The target, a TusA family sulfurtransferase from Paracoccaceae: MLYDHHLDVKGALCPIPVIKAKKVLAKMSNGQRLLVETSDPVAQLDIPHMCQQFGFTLLEVEEVGGGHTFLVQK

The starting design, a minibinder of 79 residues: QKKREKYERIFREMRRILKELREKYGLEEFDESLDSARSEEELLGFILDIILRVEDMDEEPAEIAIKFYREMAEIIREQ

Predicted starting complex, target first:
Amino acid sequence: MLYDHHLDVKGALCPIPVIKAKKVLAKMSNGQRLLVETSDPVAQLDIPHMCQQFGFTLLEVEEVGGGHTFLVQK
Amino acid sequence: QKKREKYERIFREMRRILKELREKYGLEEFDESLDSARSEEELLGFILDIILRVEDMDEEPAEIAIKFYREMAEIIREQ
């Protein structure tokens, strides 16, 4: 996967993963991609909701090692 | 019944936090969304919207919102 930034929040519980992802995305340039690695299953609600609310594009969701990764485009 | 009591308490506390945020940051658009929430997932999304909009909230409002977000997330995990 092509991404410009990477955020590893495996082990963090909600809402920490989405808070950190939002902070990283706020500093990114439009069109850049962030790969977010999570282990909390609630991230499957949080990350898509953030994307919908702030107009980010959720390009991919993959199940990896018991958690999920999210590819988010600003 | 326990679920309903938790939901009602969380809803009441979120209304209080919204009032504080409206006065501090002018976030009046959230009132309508809170009144329209009909499910645990919708309320969770609403709580998250508050947290994400005020990333640098002072400790008390942010901590309260995070506390109730986690309580609601546990309700969802039990489903």
């Amino acid at each position: 996967m092509l991404y410009d930034h990477h955020l590893d929040v495996k082990g963090a519980l909600c809402p920490i993963p989405v808070i950190k992802a939002k902070k990283v995305l706020a500093k990114m340039s439009n069109g850049q991609r962030l790969l977010v690695e999570t282990s909390d299953p609630v991230a499957q609600l949080d990350i898509p909701h953030m994307c919908q609310q702030f107009g980010f594009t959720l390009l991919e969701v993959e199940e990896v090692g018991g958690g999920h990764t999210f590819l988010v485009q600003k | 019944q326990k679920k309903r009591e938790k939901y009602e308490r969380i809803f009441r506390e979120m209304r209080r936090i919204l009032k504080e945020l409206r006065e501090k940051y002018g976030l009046e658009e959230f009132d309508e969304s809170l009144d329209s929430a009909r499910s645990e997932e919708e309320l969770l999304g609403f709580i998250l919207d508050i947290i994400l909009r005020v990333e640098d909230m002072d400790e008390e409002p942010a901590e309260i919102a995070i506390k109730f977000y986690r309580e609601m997330a546990e309700i969802i995990r039990e489903q």

The site on the target ran from a loop carrying Cys14 and Pro15, along a helix bearing Val18, Ile19, Lys22 and Lys23, and across to Asp40 and a helix presenting Val42, Leu45, Asp46, His49, Met50, Gln53 and Phe54. The binder covered it mainly with helices 3 and 4. Every structure and outcome described here came from a prediction model, and binding was never measured. Each design made one substitution in the template, meaning the best design up to that point.

The first design, Asp49Lys in helix 3, left predicted binding essentially unchanged. The aspartate had lain against the target's His49 and Gln53, hydrogen bonding to the histidine. Lysine gave up His49 but touched Gln53 and made a backbone hydrogen bond with it. The binder's Gly45 also lost its bond to His49, while its Asp56 gained a salt bridge to the target's Lys22, so gains and losses may have cancelled.

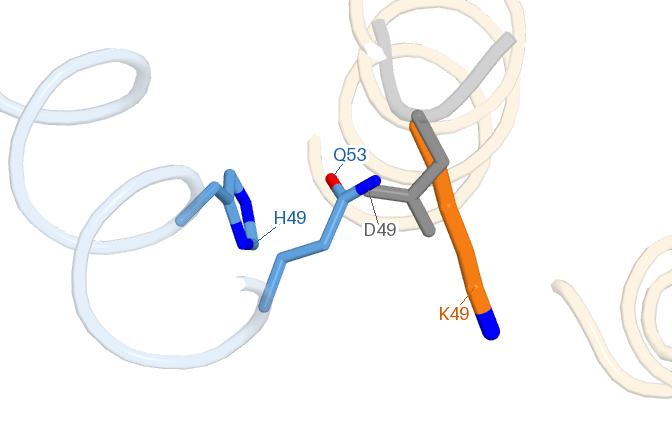
Asp49Lys beside the target's His49 and Gln53, with the old side chain in gray, the new one in orange and target residues in blue. Here and below, any dashes link polar atoms that lie close in one sampled model; only those that persist from model to model count as bonds in the text.

Arg70Tyr, in helix 4, also scored level with the template. Arginine had hydrogen bonded to the backbone of the target's Cys14, whereas the tyrosine ring rested on Cys14 and Pro15. A polar contact had apparently been traded for a nonpolar one of similar worth.

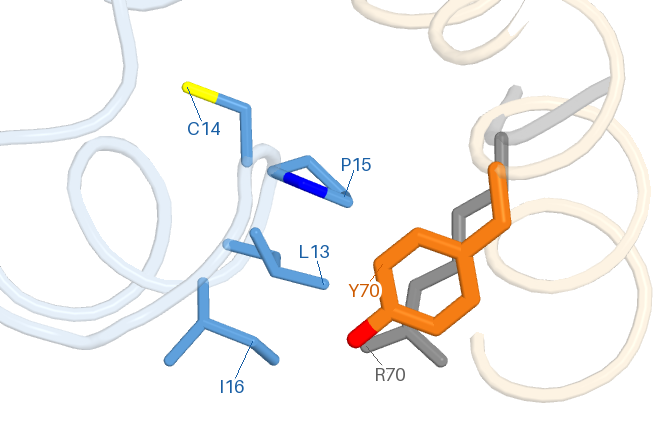
Arg70Tyr next to the target loop residues Leu13, Cys14 and Pro15.

With Gly45Leu, predicted binding was stronger. Glycine, in helix 3, had offered only a backbone hydrogen bond to the target's His49. The new side chain reached both that histidine and the target's own Leu45. Covering this surface, probably helped by leucine's greater preference for helices, seems to have outweighed the contacts lost by the binder's Leu48 and Ala73. This design became the template.

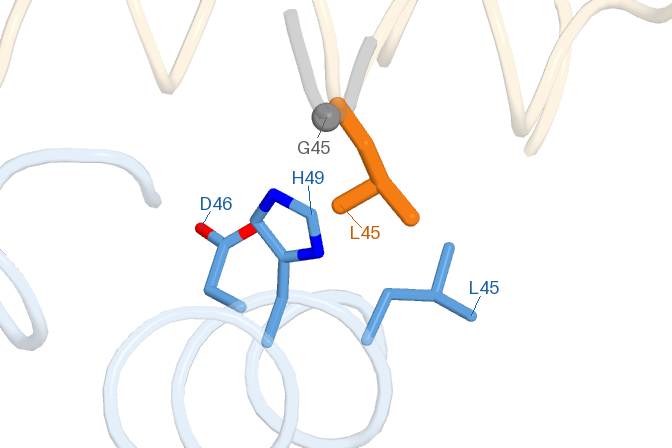
Gly45Leu facing the target's Leu45, Asp46 and His49.

Leu48Ala made no appreciable difference to the score. The leucine, in helix 3, had sat against the target's Val18 and Asp46, and alanine made no lasting contact. Neighbors may have compensated, since the binder's Leu52 took up Val18, its Leu44 met the target's Leu45, and its Arg53 met Phe54.

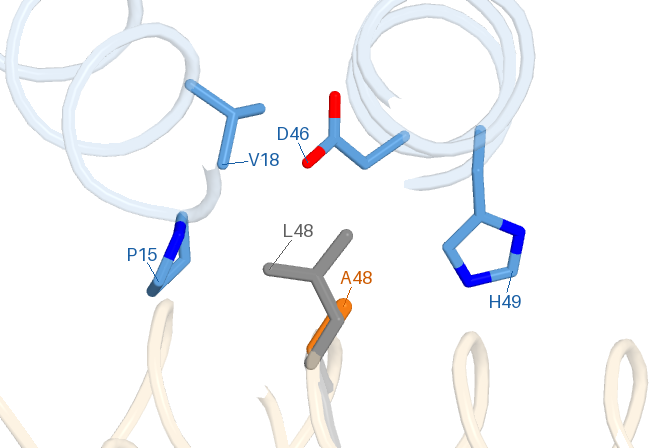
Leu48Ala among the target's Pro15, Val18, Asp46 and His49.

Leu52Ser was far inferior by the score. This helix 3 leucine had nestled among the target's Ile19, Lys22, Met50 and Phe54, with a backbone hydrogen bond to Lys22. With serine, the model could no longer place the binder reliably. A small polar group was presumably unable to fill a largely hydrophobic patch on which the whole arrangement depended.

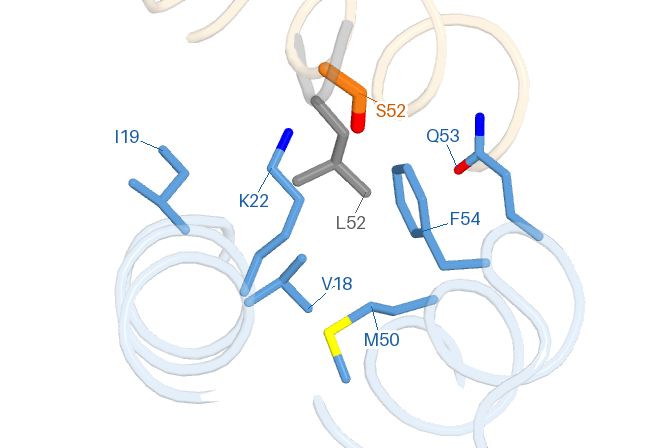
Leu52Ser with the target's Ile19, Lys22, Met50 and Phe54 around it.

Predicted binding weakened with Tyr69Trp in helix 4. Tyrosine had touched the target's Cys14, Pro15 and Asp46 and hydrogen bonded to the aspartate. Tryptophan kept those neighbors and added Val42, but the hydrogen bond disappeared, as did the contact between the binder's Ile51 and Pro15. The extra ring surface evidently did not make up for these losses.

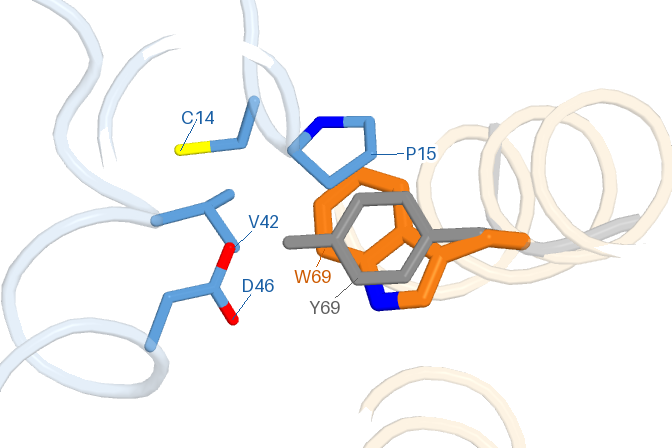
Tyr69Trp amid the target's Cys14, Pro15, Val42 and Asp46.

Ile51Phe, in helix 3, proved inferior to the template. Isoleucine had spanned the target's Pro15 and Ile19, while phenylalanine reached only Ile19, and the binder's Leu52 lost its hold on that residue. Both side chains are hydrophobic, so the likely problem was shape, a flat ring fitting less well than a branched chain.

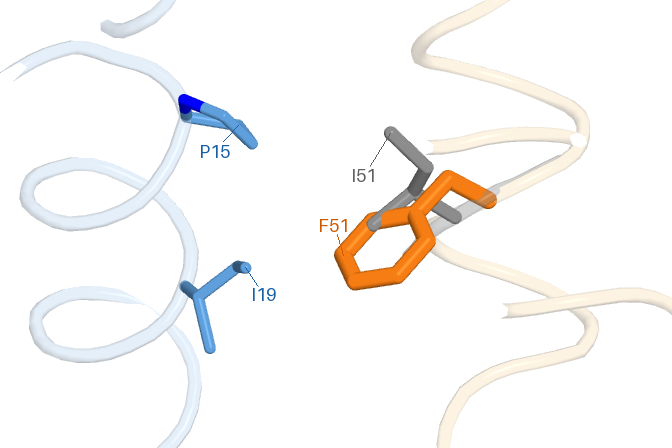
Ile51Phe opposite the target's Pro15 and Ile19.

Leu44Trp gave much weaker predicted binding. The leucine, in helix 3, had only grazed the target's Val42, Leu45 and Asp46. Tryptophan settled on the target's Leu45, but the binder's Leu48 moved from Val18 to His49, and its Tyr69 no longer lay closely against Asp46. The bulky ring may have pushed its neighbors out of position, a reminder that a light contact need not mean spare room.

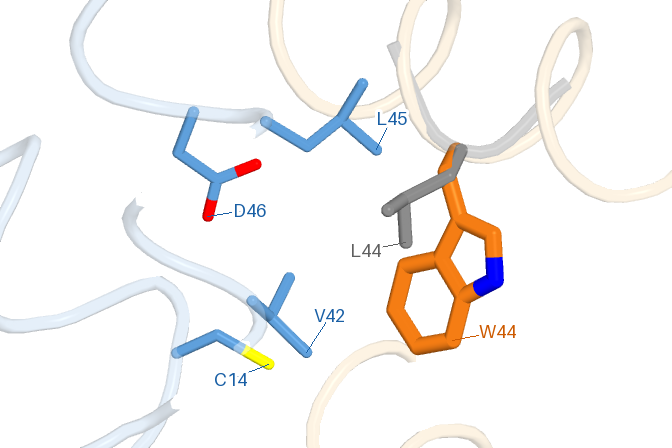
Leu44Trp near the target's Val42, Leu45 and Asp46.

The score was about the same after Asp56His, in the loop following helix 3. The template's aspartate had formed a salt bridge with the target's Lys22. Histidine found no consistent partner, and the binder's Ile51 slipped off Pro15. The salt bridge seems to have been worth little, as is common for charge pairs exposed to water.

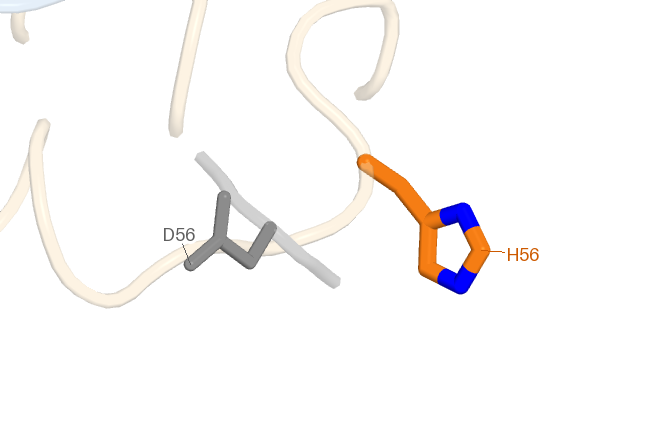
Asp56His, with the old binder laid onto the new pose and no target residue near enough to be drawn.

Leu45Ala was inferior by the score. Alanine still touched the target's His49, which the binder's Leu48 now also reached, but it fell short of the target's Leu45. Since alanine is an excellent helix former, this suggested that leucine's advantage over glycine came at least partly from its hydrophobic reach.

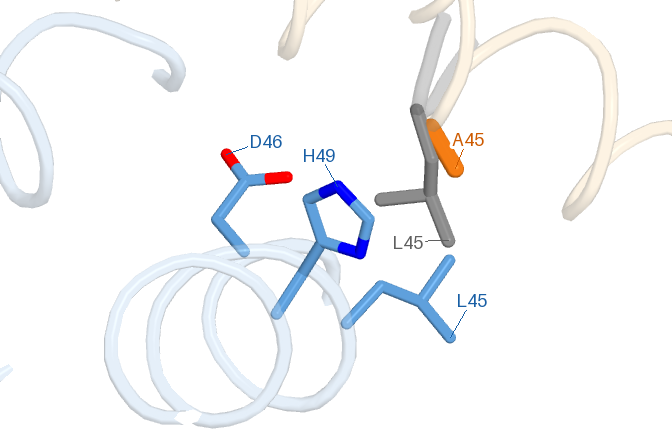
Leu45Ala across from the target's Leu45 and His49.

For Leu48Trp, predicted binding was weaker. Tryptophan kept the target's Val18, exchanged Asp46 for Ile19 and hydrogen bonded to Gln53. Although Ala73 regained Val42, the binder's Ile51 lost Pro15 and Ile19, and its Leu45 parted from the target's Leu45. Given that alanine had been tolerated, position 48 appeared more sensitive to crowding than to an empty space.

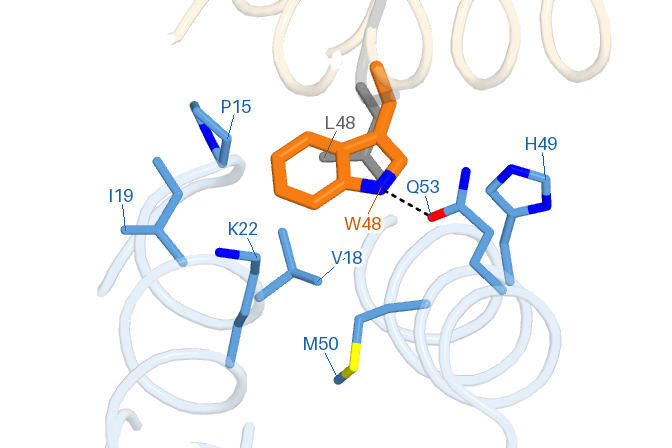
Leu48Trp with the target's Val18, Ile19, His49 and Gln53.

Leu45Glu also scored below the template. Like alanine, glutamate retained the target's His49 and lost the target's Leu45, and new contacts from the binder's Leu48 and Ala73 did not make up the difference. Length alone was apparently insufficient, since a carboxylate is a poor partner for a leucine and might also be repelled by the target's nearby Asp46.

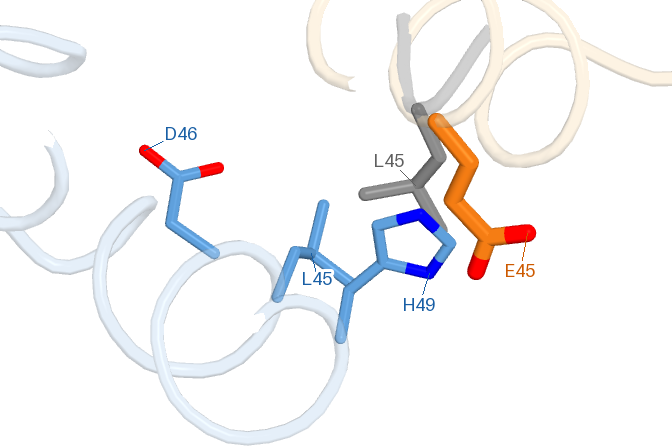
Leu45Glu alongside the target's Leu45, Asp46 and His49.

Arg53Pro, late in helix 3, weakened predicted binding. Arginine had just brushed the target's Phe54, and proline was similarly marginal near Lys22. Elsewhere, the target's Val18 passed from the binder's Leu48 to its Leu52, and Ala73 met Val42. These shifts hardly explained the result. Proline lacks a backbone amide hydrogen and may have distorted the helix right beside Leu52.

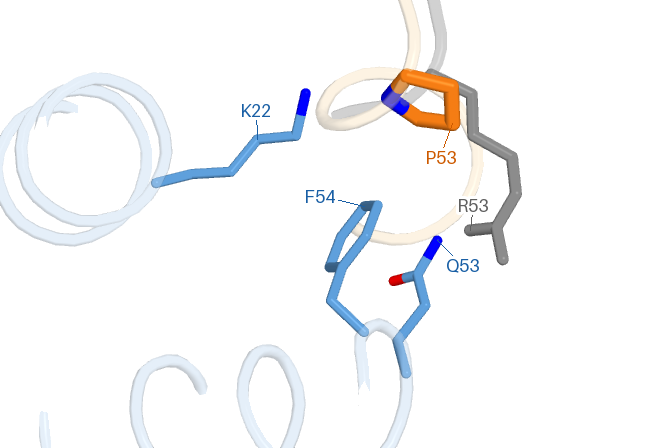
Arg53Pro in the vicinity of the target's Lys22, Gln53 and Phe54.

Arg53His was neither superior nor inferior by the score. Histidine made the same faint contact with the target's Phe54 as arginine had, and nothing else changed. This supported the view that the backbone mattered more here than the particular side chain.

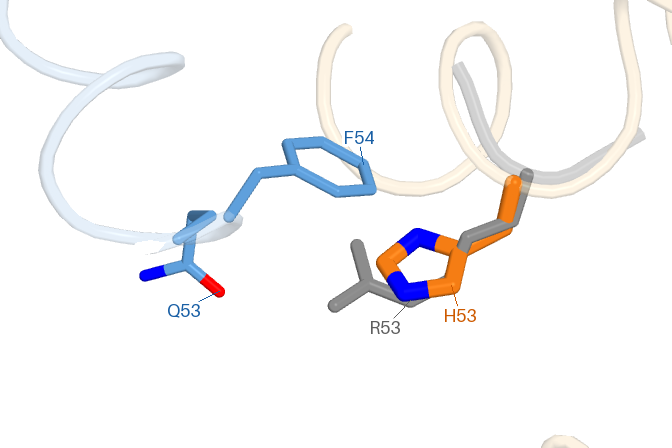
Arg53His by the target's Gln53 and Phe54.

Tyr69His was superior by the score. The smaller ring lay less closely against the target's Asp46 but preserved the hydrogen bond to it, along with the contacts with Cys14 and Pro15. The binder's Leu44 now reached the target's Leu45, and its Ala73 reached Val42. A compact ring that still bonded to the aspartate may have let the helices sit closer, where tryptophan had added bulk and lost the bond. The template now carried Gly45Leu and Tyr69His.

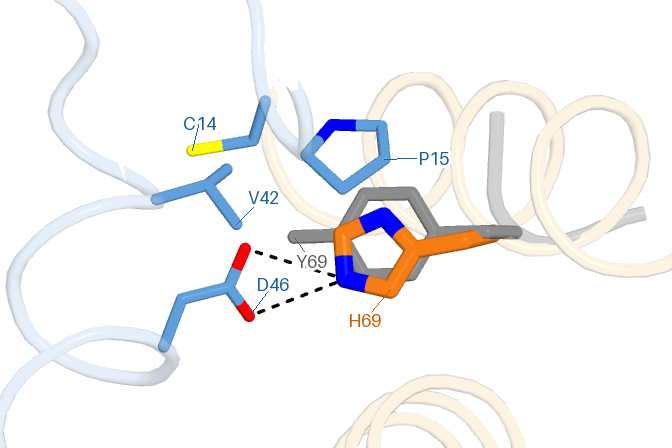
Tyr69His between the target's Cys14, Pro15, Val42 and Asp46.

Predicted binding fell sharply with Ile76Ser in helix 4. Isoleucine had rested on the target's Leu45, and serine kept no regular contact. The binder's Ala73 and Arg77 both lost Val42, and its Leu48 shifted from Val18 to His49. The isoleucine therefore seemed to hold this end of the helix against the target's hydrophobic surface.

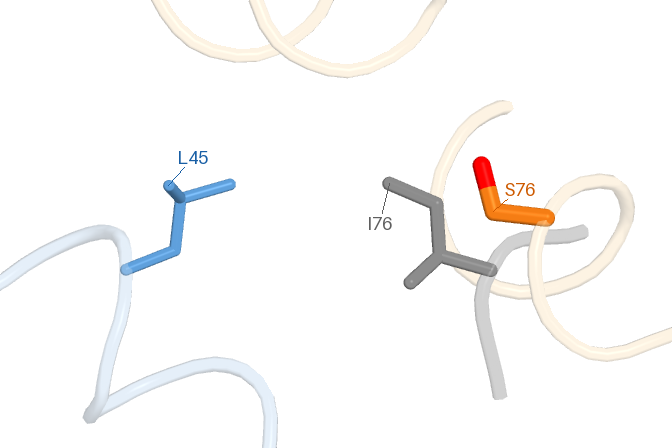
Ile76Ser and the target's Leu45.

Ile76Leu was inferior too, though by less than serine. Leucine only skimmed the target's Leu45, and no other contact changed. The two isomers differ in where they branch, so the position appeared to need isoleucine's shape as well as its hydrophobicity.

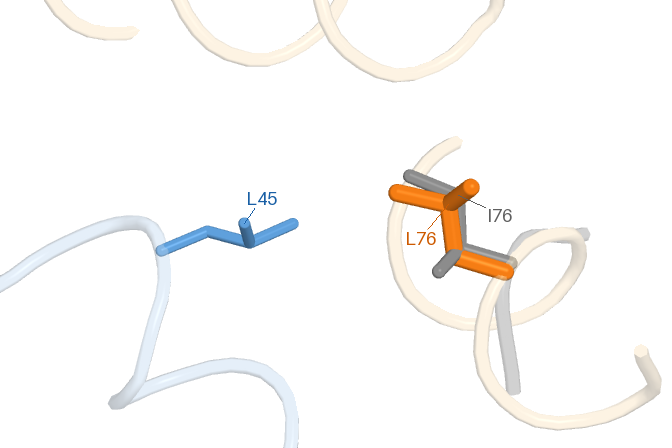
Ile76Leu opposite the target's Leu45.

Asp49Ser strengthened predicted binding. Serine kept the hydrogen bond to the target's His49, with less surface contact than aspartate, and added a backbone hydrogen bond with Gln53. Around it, the binder's Leu45 and Leu52 made backbone hydrogen bonds with His49 and Lys22 respectively, and its Leu48 touched His49. Lysine had also bonded to Gln53 but had abandoned the histidine, so serine's advantage may have lain in serving both while letting helix 3 approach closely. The substitution joined the template.

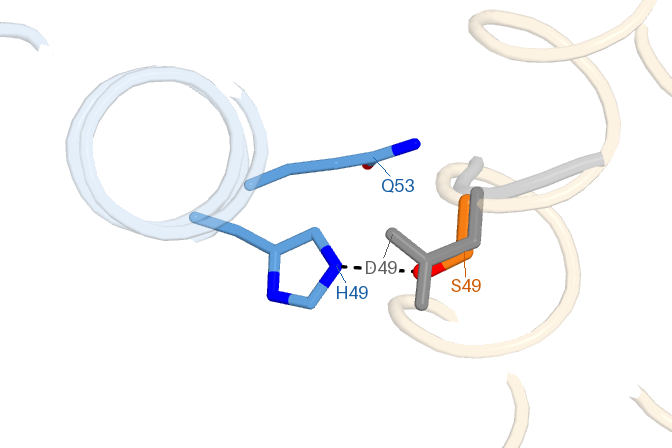
Asp49Ser facing the target's His49 and Gln53.

His69Arg was much inferior by the score. Arginine formed a salt bridge with the target's Asp46 but lacked the histidine's contacts with Cys14 and Pro15. The binder's Arg70 gained a hydrogen bond to the Cys14 backbone, while its Ile76 lost the target's Leu45. Across the variants at position 69, the better ones paired a ring against the loop with a hydrogen bond to Asp46, and charge alone was apparently no replacement.

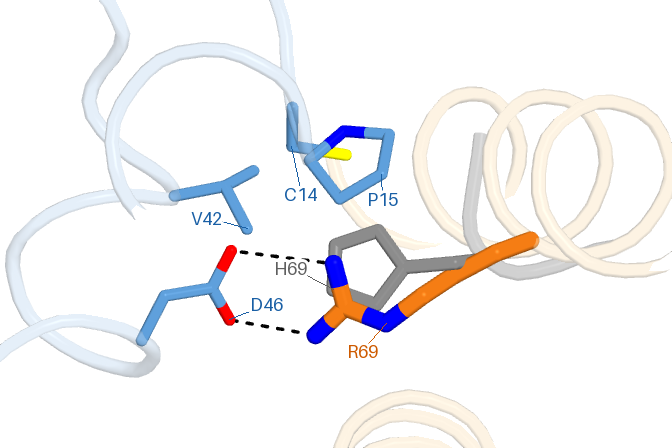
His69Arg with the target's Cys14, Pro15, Val42 and Asp46.

The best design overall combined Gly45Leu, Asp49Ser and Tyr69His. Its predicted binding was far stronger than that of the starting design, and its interface was modelled with confidence.

Its sequence was: QKKREKYERIFREMRRILKELREKYGLEEFDESLDSARSEEELLLFILSIILRVEDMDEEPAEIAIKFHREMAEIIREQ

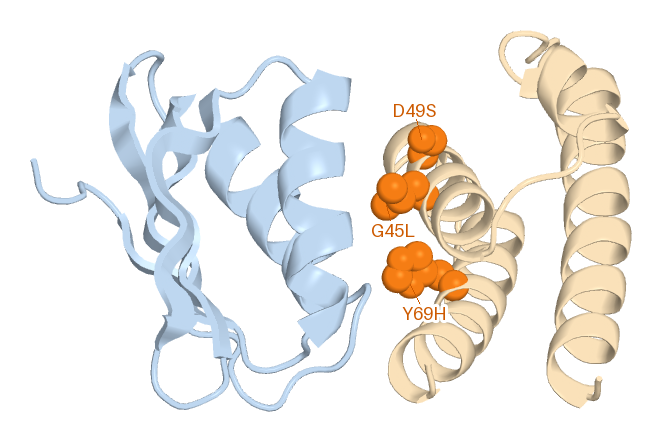
The whole final complex, with the target in pale blue, the binder in pale orange and the side chains that differ from the start as orange spheres.

For this target, the predictions favor a binder that covers two hydrophobic regions with well-fitted aliphatic side chains. Leucine at binder position 52 fills the patch formed by the target's Ile19, Lys22, Met50 and Phe54, with isoleucine at 51 spanning Pro15 and Ile19. Leucine at 45 and isoleucine at 76 cover the target's Leu45. Compact hydrogen bonding residues are favored alongside them: histidine at 69, lying on Cys14 and Pro15 and bonding to Asp46, and serine at 49, engaging His49 and Gln53. Salt bridges from the binder's Glu55 to Lys22 and Lys23, and from its Arg77 to Asp40, were present in the final model but went untested.

Binder positions 48, 53, 56 and 70 each accepted a replacement with little effect. The predictions argue against small polar residues at 52 and 76, alanine or glutamate at 45, large aromatic rings at 44, 48 and 51, proline at 53, and tryptophan or arginine at 69. Even leucine in place of isoleucine at 76 is disfavored.